# Mutating an antibody Fv against an Aha1-like domain

The binder covered a mixed surface of loops, helices and strand residues on its target, an Activator of Hsp90 ATPase homologue 1/2-like C-terminal domain-containing protein from the Bacteroidota/Chlorobiota group. VH lay against a helix near the N-terminus and the methionine-bearing loop after it. VL shared that loop and extended to a largely aromatic patch involving the C-terminal helix.

Target sequence: MDSFELTCVFPVSASYLYNAWLDSETHSLFTGGMAAIEPRIDSYFTAWNGYITGKIVELDPPKRILMHWRTTDFPAEAENSLLELTLEEISSGCQLTLRHTEIPKGQGSQYLKGWDLHYFIPMKVYFSTLLN

Starting design: VH: EVKLVESGGGLVKPGGSLKLSCAASGFTFSESFMSWVRQTPEKRLEWVATIPQNSSFKYSLDSVKGRFTFFRDNARNTLYLQMSSLRSEDTAMYFCSRSEGGLPFDYWGQGTLVTVSS VL: DVLMTQTPLSLPVGLGDQASISCRSSQSLLLAFGGKALEWYLQKPGQSPKLLIYKASKRASGVPDRFSGSGSGTDFTLKISRVEAEDLGVYYCFQSLGLTFTFGGGTKLEIK

Predicted structure:
């Protein structure tokens, strides 16, 4: 199994980022791909036009989201990976820590690069244009 | 079983209005993305609109923006398309479709025909 | 918008023959994390379209393994290894990249 941890800072409050991640419209807007997600434990979610699917496992608003997570590139028999977001208020906004564990062997570098290119960069653009 | 039934199609003059409905059953409607897709007389398929489960945002074909309004009623498991300022190029079979579990348009209704003719 | 070009427009085949349908997009259909935003649908005469292949190469439930999808970037192919009478109809490719979506013009598979 592959795993990694990433951190990124955004110019919005932890509460704002928490709610934006768990909202279908806002998640769709900041990624540029369709998402269907809601802040309810045991609910299923999709992101990036259904390439990503998963389930909400734990919520600790506004500071923590724990998810089962997979893509259509996972082997059919593979268990979902585990994705944990922790959000901390800091003087310049919010520090997001992303822990992604239990990734199918050999796929870790793909998702490591993908989080930056397809989430963090577009999120920085989106949240900066809101002037929050 | 998943079931999608469109209704409300008919003959209408250019500039007219028409409201389509799609009744859904056999799945949890409130957890799926719902869409309208149309097929022209030339057999071309065109995506028209998509609305997420909570109606928080709407995605549509540029040429229908300002003319078509689409919405859903999760309590009644029904998807709607309100068409106005209809043009001859809007003549098509209108399908409602579901997207669930990473599968775009994995179920389609049988369609309802809209004919815009003077 | 992303333009989707299918070839051929019409494909006459004999039963039992292999069929190959091409779909080309005006821009890369690479999704986040390496996914592919390309689907294939079959519309049989008098019926609604039905999902065959999603994410370029994955068969939808109930689709026989004689159907296969392949490709990446801007070039994608649907193959039918042994055409049966139930396979006749119009095949459409579809791109689901971003927030707007487009279909190819269709390929009619018909008996020679």
């Amino acid at each position: 199994m592959d795993s990694f941890e990433l951190t990124c800072v955004f110019p919005v409050s932890a509460s704002y980022l928490y709610n934006a991640w768990l909202d279908s419209e806002t998640h769709s807007l900041f990624t540029g791909g369709m998402a269907a997600i809601e802040p309810r434990i045991d609910s299923y979610f999709t992101a990036w036009n259904g390439y990503i699917t998963g389930k909400i496992v734990e919520l600790d608003p506004p500071k923590r989201i724990l998810m089962h997570w997979r893509t259509t590139d996972f082997p059919a028999e593979a268990e979902n990976s585990l994705l944990e977001l922790t959000l901390e208020e800091i003087s310049s906004g919010c520090q997001l820590t992303l822990r992604h564990t239990e990734i199918p062997k050999g796929q870790g570098s793909q998702y490591l690069k993908g989080w930056d290119l397809h989430y963090f960069i577009p999120m920085k653009v989106y949240f900066s244009t809101l002037l929050n | 079983e998943v079931k999608l039934v469109e209704s409300g199609g008919g003959l209408v003059k250019p500039g007219g209005s028409l409201k389509l409905s799609c009744a859904a059953s056999g799945f949890t409607f409130s957890e799926s993305f719902m869409s309208w897709v149309r097929q022209t007389p030339e057999k071309r398929l065109e995506w028209v609109a998509t609305i997420p489960q909570n109606s928080s945002f709407k995605y549509s074909l540029d040429s229908v923006k300002g003319r078509f309004t689409f919405f859903r009623d999760n309590a009644r498991n029904t998807l709607y398309l309100q068409m106005s300022s209809l043009r001859s190029e809007d003549t098509a079979m209108y399908f409602c479709s579901r997207s669930e579990g990473g599968l775009p348009f994995d179920y389609w209704g049988q369609g309802t025909l809209v004919t815009v003719s003077s | 918008d992303v333009l989707m070009t299918q070839t051929p427009l019409s494909l006459p085949v004999g039963l039992g023959d292999q069929a190959s349908i091409s779909c080309r997009s005006s821009q890369s259909l690479l999704l986040a994390f390496g996914g592919k935003a390309l689907e294939w649908y079959l519309q049989k005469p008098g019926q609604s379209p039905k999902l065959l292949i999603y994410k370029a190469s994955k068969r939808a439930s109930g689709v026989p393994d004689r159907f296969s999808g392949s490709g990446s970037g801007t070039d994608f192919t649907l193959k039918i290894s042994r055409v049966e009478a139930e396979d006749l109809g119009v095949y459409y490719c579809f791109q689901s990249l971003g927030l707007t979506f487009t279909f190819g013009g269709g390929t009619k598979l018909e008996i020679k």

All structures were computer models, and the effects on binding were predicted from them rather than measured. Numbering is sequential along each chain, not an antibody scheme. Binder residues carry a VH or VL label, and unlabelled residues belong to the target.

At the start, VH Phe33, VH Thr50, VH Tyr59, VL Leu99 and VL Phe101 surrounded the target's Met34. CDR-L1 met the aromatic patch, and the CDR-L3 backbone hydrogen-bonded to Asn49. Each round was built on and compared with the best design so far, called the working design.

## Round 1: VL K55L

VL K55L was predicted to impair binding and was dropped. In CDR-L2, VL Lys55 had donated a hydrogen bond to the backbone of Asn49. A leucine side chain cannot do this, which may explain the result, but the mutant's placement was too uncertain to describe its contacts.

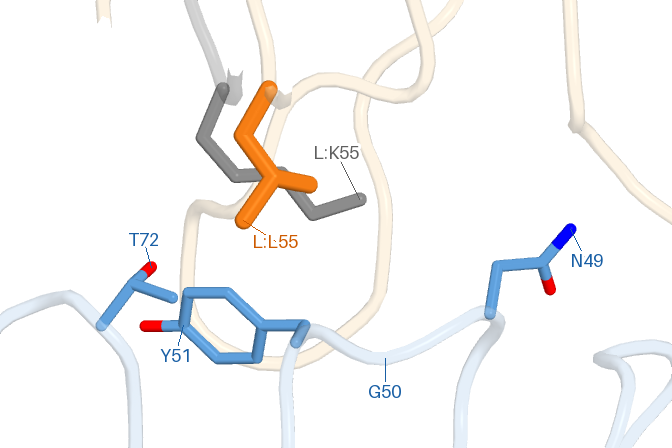
VL K55L near Asn49, Gly50, Tyr51 and Thr72, with the old side chain in gray, the new one in orange and target residues in blue. Here and below, any dashes link polar atoms that lie close in one sampled model; only those that persist from model to model count as bonds in the text.

## Round 2: VH G101S/VL A32P

VH G101S/VL A32P outperformed the working design in silico, and both mutations were carried forward. VH position 101, in CDR-H3, only grazed the target as either glycine or serine. In CDR-L1, VL Pro32 kept alanine's contacts with Trp48 and His118 and gained a backbone hydrogen bond to Tyr51, while VL Phe33 lost its own.

VL Lys55 gained a hydrogen bond to Thr72 and a salt bridge with Asp73, and VL Lys58 lost its bond to the Thr72 backbone. Proline may have steadied the loop against the aromatic rings, although neither mutation was tested alone.

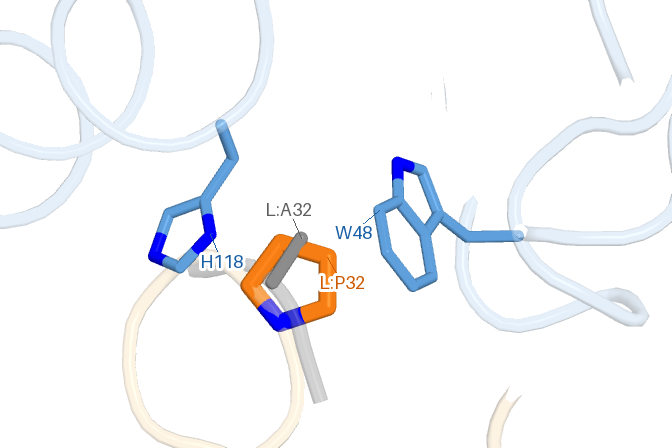
VL A32P beside the target's Trp48 and His118.

## Round 3: VL F33T/S96H

VL F33T/S96H was expected to hurt binding severely and was not kept. VL Phe33 had nestled among Tyr51, Trp69, Gln110, Tyr111, Gly114 and Trp115, while the backbone of VL Ser96 bonded to Asn49. The mutant gave no reliable model of the complex. Threonine was probably too small and polar for the aromatic pocket, but the bulkier histidine could also have disturbed CDR-L3.

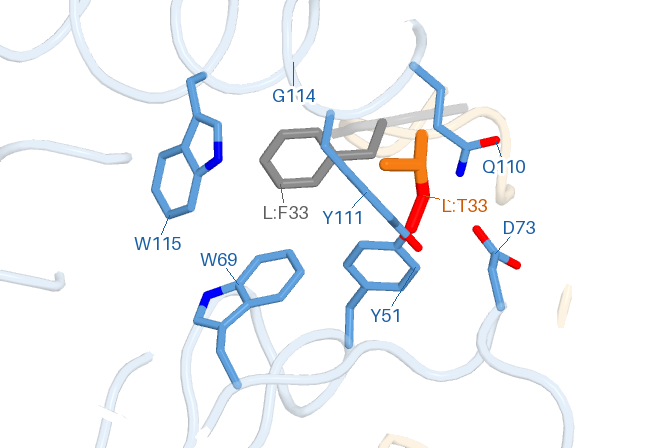
VL F33T with target residues including Tyr51, Trp69, Tyr111 and Trp115.

## Round 4: VL S96G

VL S96G left predicted binding essentially unchanged, so serine stayed. Glycine made the same backbone hydrogen bond to Asn49, which suggested that the main chain did the work here and the serine hydroxyl added little.

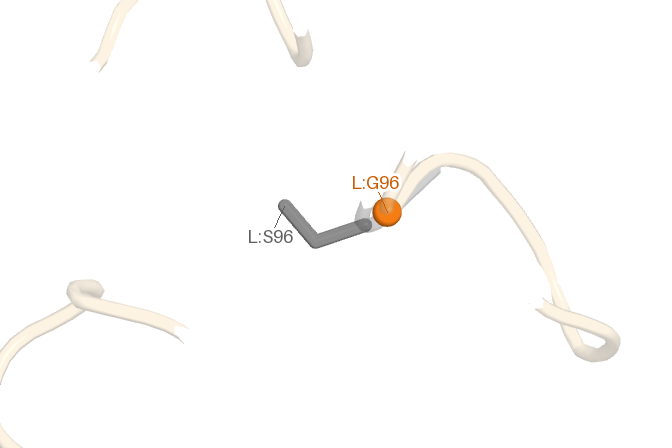
VL S96G, with no target residue close enough to be drawn.

## Round 5: VL P32N/S96A

VL P32N/S96A underperformed in silico and was set aside. The complex could not be modelled with confidence, leaving the fate of the Trp48, Tyr51, His118 and Asn49 contacts unknown. Since VL position 96 had tolerated losing its side chain, the likelier cause was a polar amide replacing the proline ring, though the pairing left this unproven.

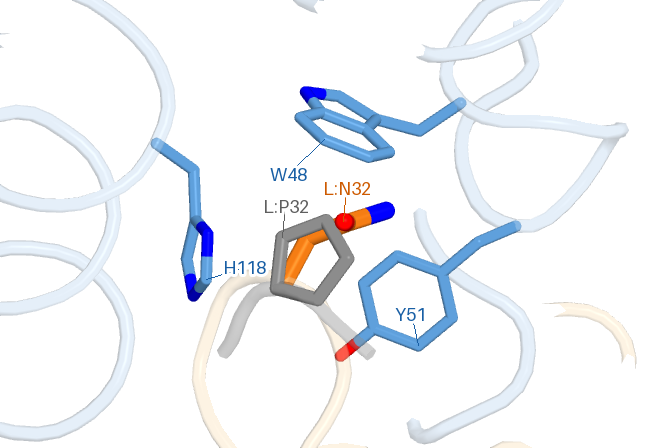
VL P32N near the target's Trp48, Tyr51 and His118.

## Round 6: VL F33L/G35W

Together, VL F33L/G35W were predicted to diminish binding, and neither was retained. VL Leu33 touched Tyr51, Gln110 and Tyr111 but lacked phenylalanine's contacts with Trp69, Gly114 and Trp115 and its backbone bond to Gln110. VL Trp35 leaned on Tyr51, which glycine had only brushed. That added contact apparently did not make up for a less completely filled pocket.

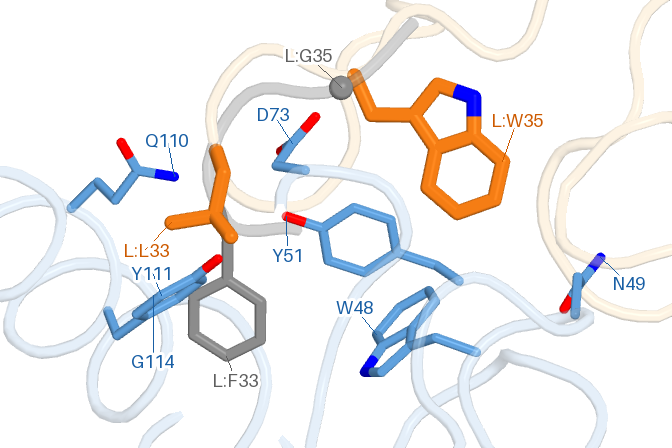
VL F33L/G35W with target residues including Tyr51, Asp73, Gln110 and Tyr111.

## Round 7: VL P32W

With VL P32W, the design performed about the same in silico, and proline remained. Tryptophan gave up the Trp48 contact and the backbone bond to Tyr51, and reached into the pocket lined by Tyr51, Ile52, Trp69, Tyr111, Gly114, Trp115, His118 and Tyr119. VL Phe33 in turn left Tyr51 and Trp69 for Asp73 and Gln107. One aromatic side chain seemed to have partly displaced another, for no net gain.

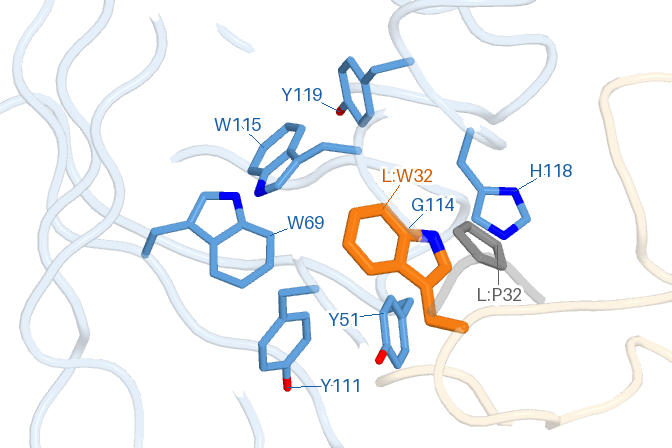
VL P32W among target residues including Tyr51, Trp69, Trp115 and Tyr119.

## Round 8: VH P52M

VH P52M was expected neither to help nor to hurt and was not adopted. In CDR-H2, proline had touched Ala36, and the longer methionine also reached Met34 and Ala35. Nearby, VH Phe33 traded Ala36 for Asn49 and Gly50, and VH Phe57 gained Ser28, but VH Tyr59 lost its Ser28 hydrogen bond and Met34 contact. These gains and losses plausibly cancelled.

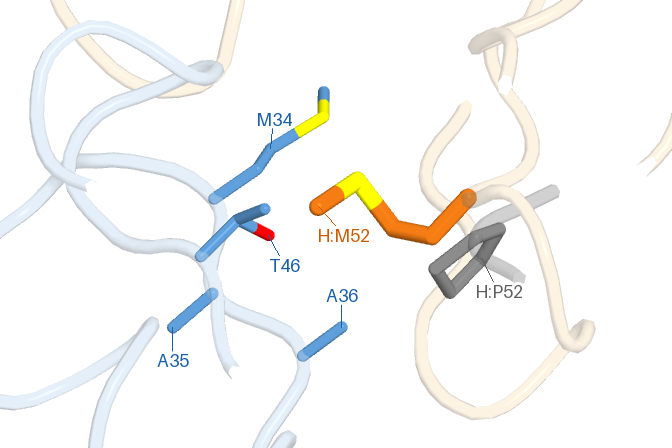
VH P52M beside the target's Met34, Ala35, Ala36 and Thr46.

## Round 9: VL F33L

On its own, VL F33L was predicted to impair binding, so phenylalanine stayed. Leucine made backbone hydrogen bonds to Tyr51 and Gln110 and lay against Tyr51, Ile52, Trp69, Tyr111 and Gly114, but no longer against Gln110 or Trp115. This single mutation suggested that hydrophobicity alone was not enough, and that a broad, flat ring better suited the pocket's aromatic walls.

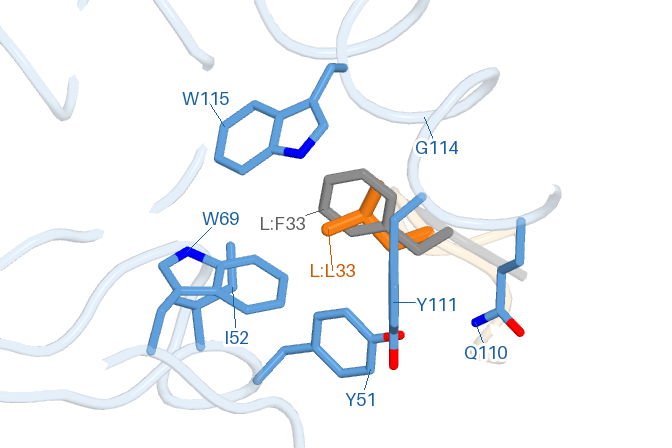
VL F33L with target residues including Tyr51, Ile52, Trp69, Tyr111 and Trp115.

## Round 10: VH G102T/VL P32K

VH G102T/VL P32K underperformed by a wide margin in silico and was discarded. VH Gly102 had formed a main-chain hydrogen bond with the Gly50 backbone, and VL Pro32 had rested against Trp48 and His118. Neither replacement could be placed reliably. A branched threonine may have hindered the close backbone approach, or a charged lysine may have suited the aromatic patch poorly.

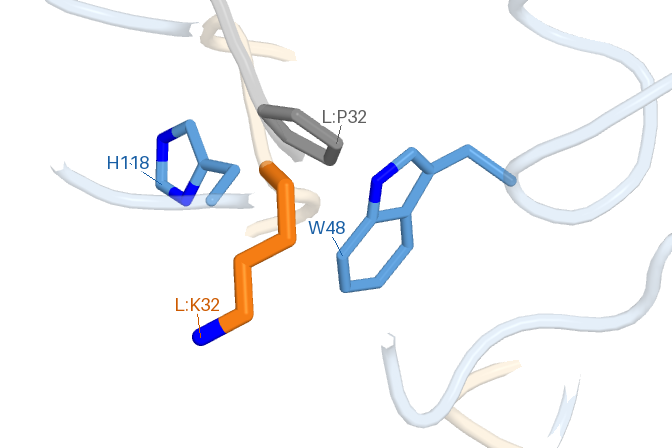
VL P32K next to the target's Trp48 and His118.

## Round 11: VL P32S

VL P32S was predicted to diminish binding sharply, and the working design stood. No dependable bound structure emerged to compare with proline's contacts at Trp48, Tyr51 and His118. Serine offers neither proline's rigidity nor the nonpolar surface of proline or tryptophan, which could explain why this mutation alone cost so much.

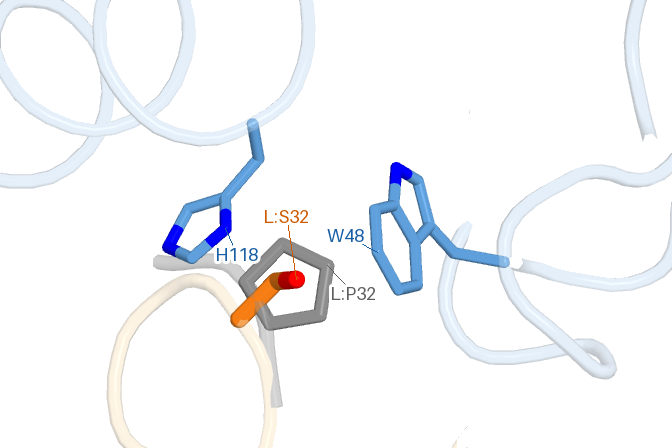
VL P32S with the target's Trp48 and His118.

## Round 12: VH F33Y/S56R

VH F33Y/S56R was predicted to improve binding, and both mutations entered the working design. In CDR-H1, VH Tyr33 kept the ring contacts with Met34 and Thr46, exchanged Ala36 for Asn49, and added a hydrogen bond to Thr46. In CDR-H2, VH Arg56 replaced serine's hydrogen bond to Ser24 with a salt bridge to Glu38, while VH Phe57 gained contact with Ser28. The new hydroxyl and the new charge each found a complementary partner, so either or both could have contributed.

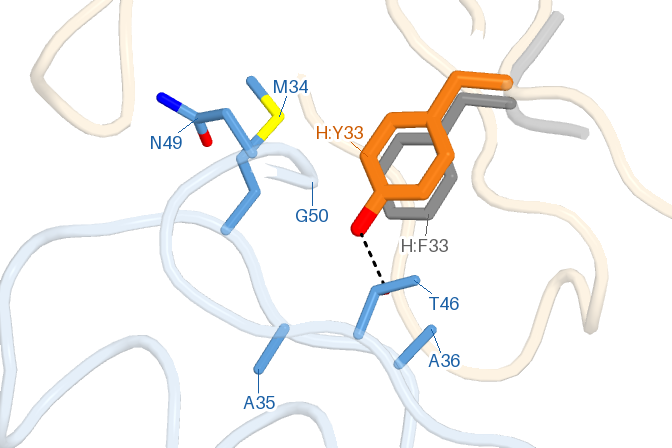
VH F33Y near target residues including Met34, Ala36, Thr46 and Asn49.

## Round 13: VH G102D/VL F33S

VH G102D/VL F33S was expected to hurt binding greatly and was rejected. VH Asp102 touched and hydrogen-bonded to Thr72, where glycine had made only marginal contact. VL Ser33, however, retained just Tyr51 from the aromatic pocket. The VL Pro32 bond to Tyr51 and the VL Lys55 salt bridge with Asp73 also disappeared. Emptying the pocket was the likeliest cause, in line with round 9, though the aspartate may have shared the blame.

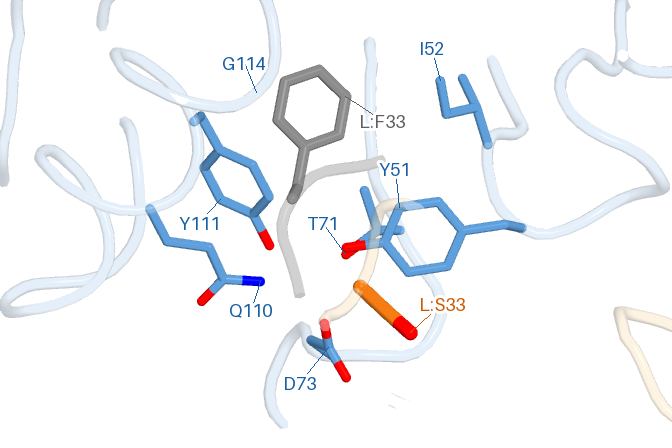
VL F33S with target residues including Tyr51, Ile52, Gln110 and Tyr111.

## Round 14: VH Y59K

VH Y59K was predicted to boost binding strongly and was carried forward. Tyrosine had lain against Ser28 and Met34 and hydrogen-bonded to Ser28 and the Ala35 backbone, whereas lysine scarcely reached Met34. Elsewhere, VH Pro52 gained contact with Met34 as VL Phe101 lost it, and VH Asn54 gained an Ala36 contact and a hydrogen bond to Ser24.

Lysine's own contacts did not explain so large a gain. Removing the ring may have let CDR-H2 settle more favorably, or the positive charge may have suited a region bearing Glu25 and Glu38.

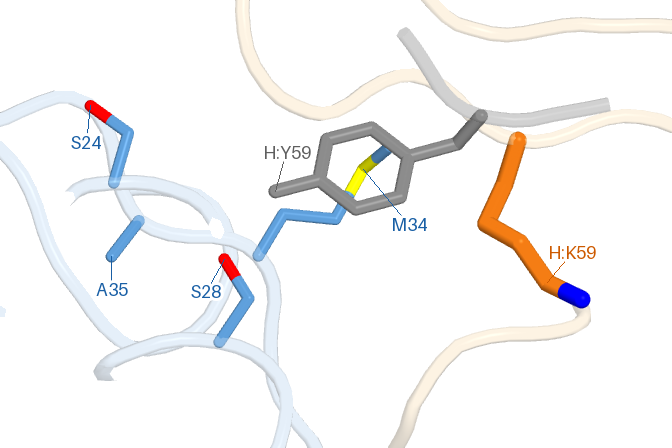
VH Y59K near the target's Ser24, Ser28, Met34 and Ala35.

## Round 15: VH Y33D/VL P32V

In silico, VH Y33D/VL P32V greatly underperformed the working design and was dropped. VH Asp33 still touched Met34 but lost tyrosine's contacts with Thr46 and Asn49, along with its hydrogen bonds to Thr46 and the Met34 backbone. VL Val32 stayed against Trp48, Tyr51 and His118 without proline's backbone bond to Tyr51.

VH Phe57 and VL Leu99 also parted from Met34, although VH Lys59 gained a hydrogen bond to Asn49. Looser packing around Met34 was a plausible cause, but the two mutations could not be separated.

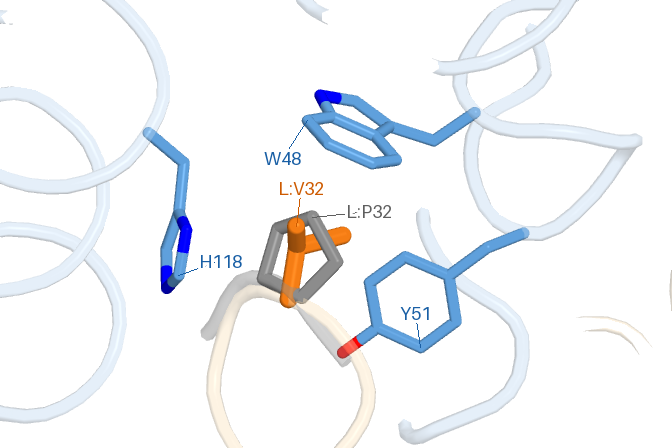
VL P32V beside the target's Trp48, Tyr51 and His118.

## Round 16: VL G98S/F101N

The CDR-L3 pair VL G98S/F101N was expected to hurt binding and was not retained. VL Ser98 preserved glycine's backbone hydrogen bond to Asn49, but VL Asn101 only skimmed that residue, where phenylalanine had rested against it. Loss of the ring was the more visible explanation, although replacing glycine could also have strained the loop.

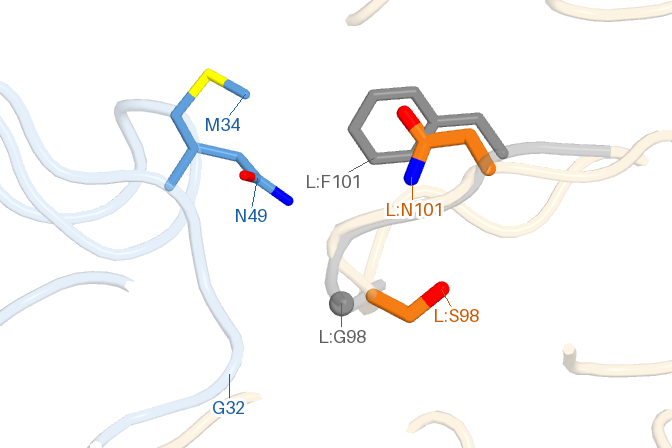
VL G98S/F101N near the target's Gly32, Met34 and Asn49.

## Round 17: VH F57Q

VH F57Q was predicted to impair binding severely, so phenylalanine was kept. Its ring had spanned Glu25, Ser28 and Leu29 on the helix and Met34 on the following loop. Glutamine lay along Ser24, Glu25 and Ser28 and missed the hydrophobic Leu29 and Met34. VH Tyr33 also lost Asn49, and VH Asn54 lost Ala36. The ring therefore appeared to provide a nonpolar bridge from helix to loop that an amide could not.

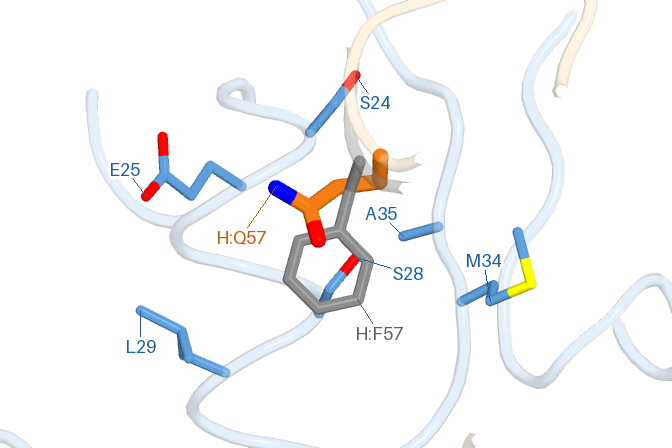
VH F57Q with target residues including Glu25, Ser28, Leu29 and Met34.

## Final design: VH F33Y/S56R/Y59K/G101S and VL A32P

The best design overall was the one from round 14. It far outperformed the starting design in silico, and its interface was predicted with confidence.

Final design: VH: EVKLVESGGGLVKPGGSLKLSCAASGFTFSESYMSWVRQTPEKRLEWVATIPQNSRFKKSLDSVKGRFTFFRDNARNTLYLQMSSLRSEDTAMYFCSRSESGLPFDYWGQGTLVTVSS VL: DVLMTQTPLSLPVGLGDQASISCRSSQSLLLPFGGKALEWYLQKPGQSPKLLIYKASKRASGVPDRFSGSGSGTDFTLKISRVEAEDLGVYYCFQSLGLTFTFGGGTKLEIK

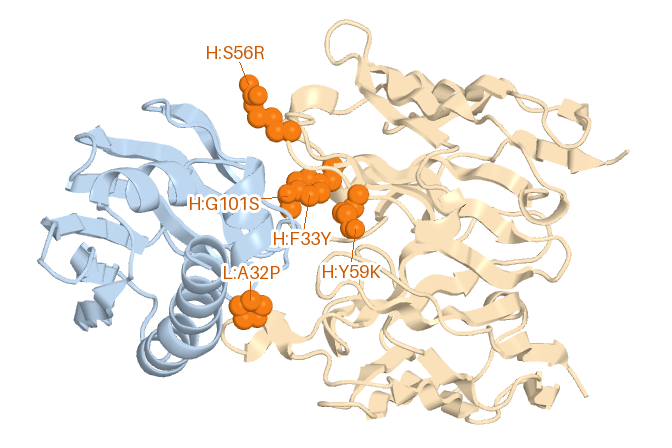
The whole final complex, with the target in pale blue, the binder in pale orange and the side chains that differ from the start as orange spheres.

## What the predictions favored

On the VL side, the predictions favored an aromatic ring in the pocket formed by Tyr51, Trp69, Tyr111, Gly114, Trp115 and Tyr119. VL Phe33 supplied it, and even leucine fell short. At VL position 32, proline fitted against Trp48, Tyr51 and His118, while tryptophan did about as well by entering the pocket itself. Around this patch, the favored arrangement had VL Lys55 bonding to Thr72 and Asp73, and Asn49 held by the ring of VL Phe101 and the backbones of VL Ser96 and VL Gly98.

On the VH side, the models favored nonpolar cover for Leu29 and Met34, notably from VH Phe57, with VH Thr50, VH Pro52 and VL Leu99 also closing around the methionine. A hydroxyl-bearing ring at VH position 33, reaching Thr46, and an arginine at VH position 56, reaching Glu38, were favored as a pair. At VH position 59, lysine was strongly preferred to tyrosine despite touching the target less.

The changes to avoid, by these predictions, were smaller nonaromatic side chains at VL position 33, serine and probably other polar residues at VL position 32, leucine in place of VL Lys55, and a polar amide in place of VH Phe57. Replacing VH Tyr33, VH Gly102 or VL Phe101 with small polar or acidic residues also looked unfavorable, though that evidence came only from paired mutations.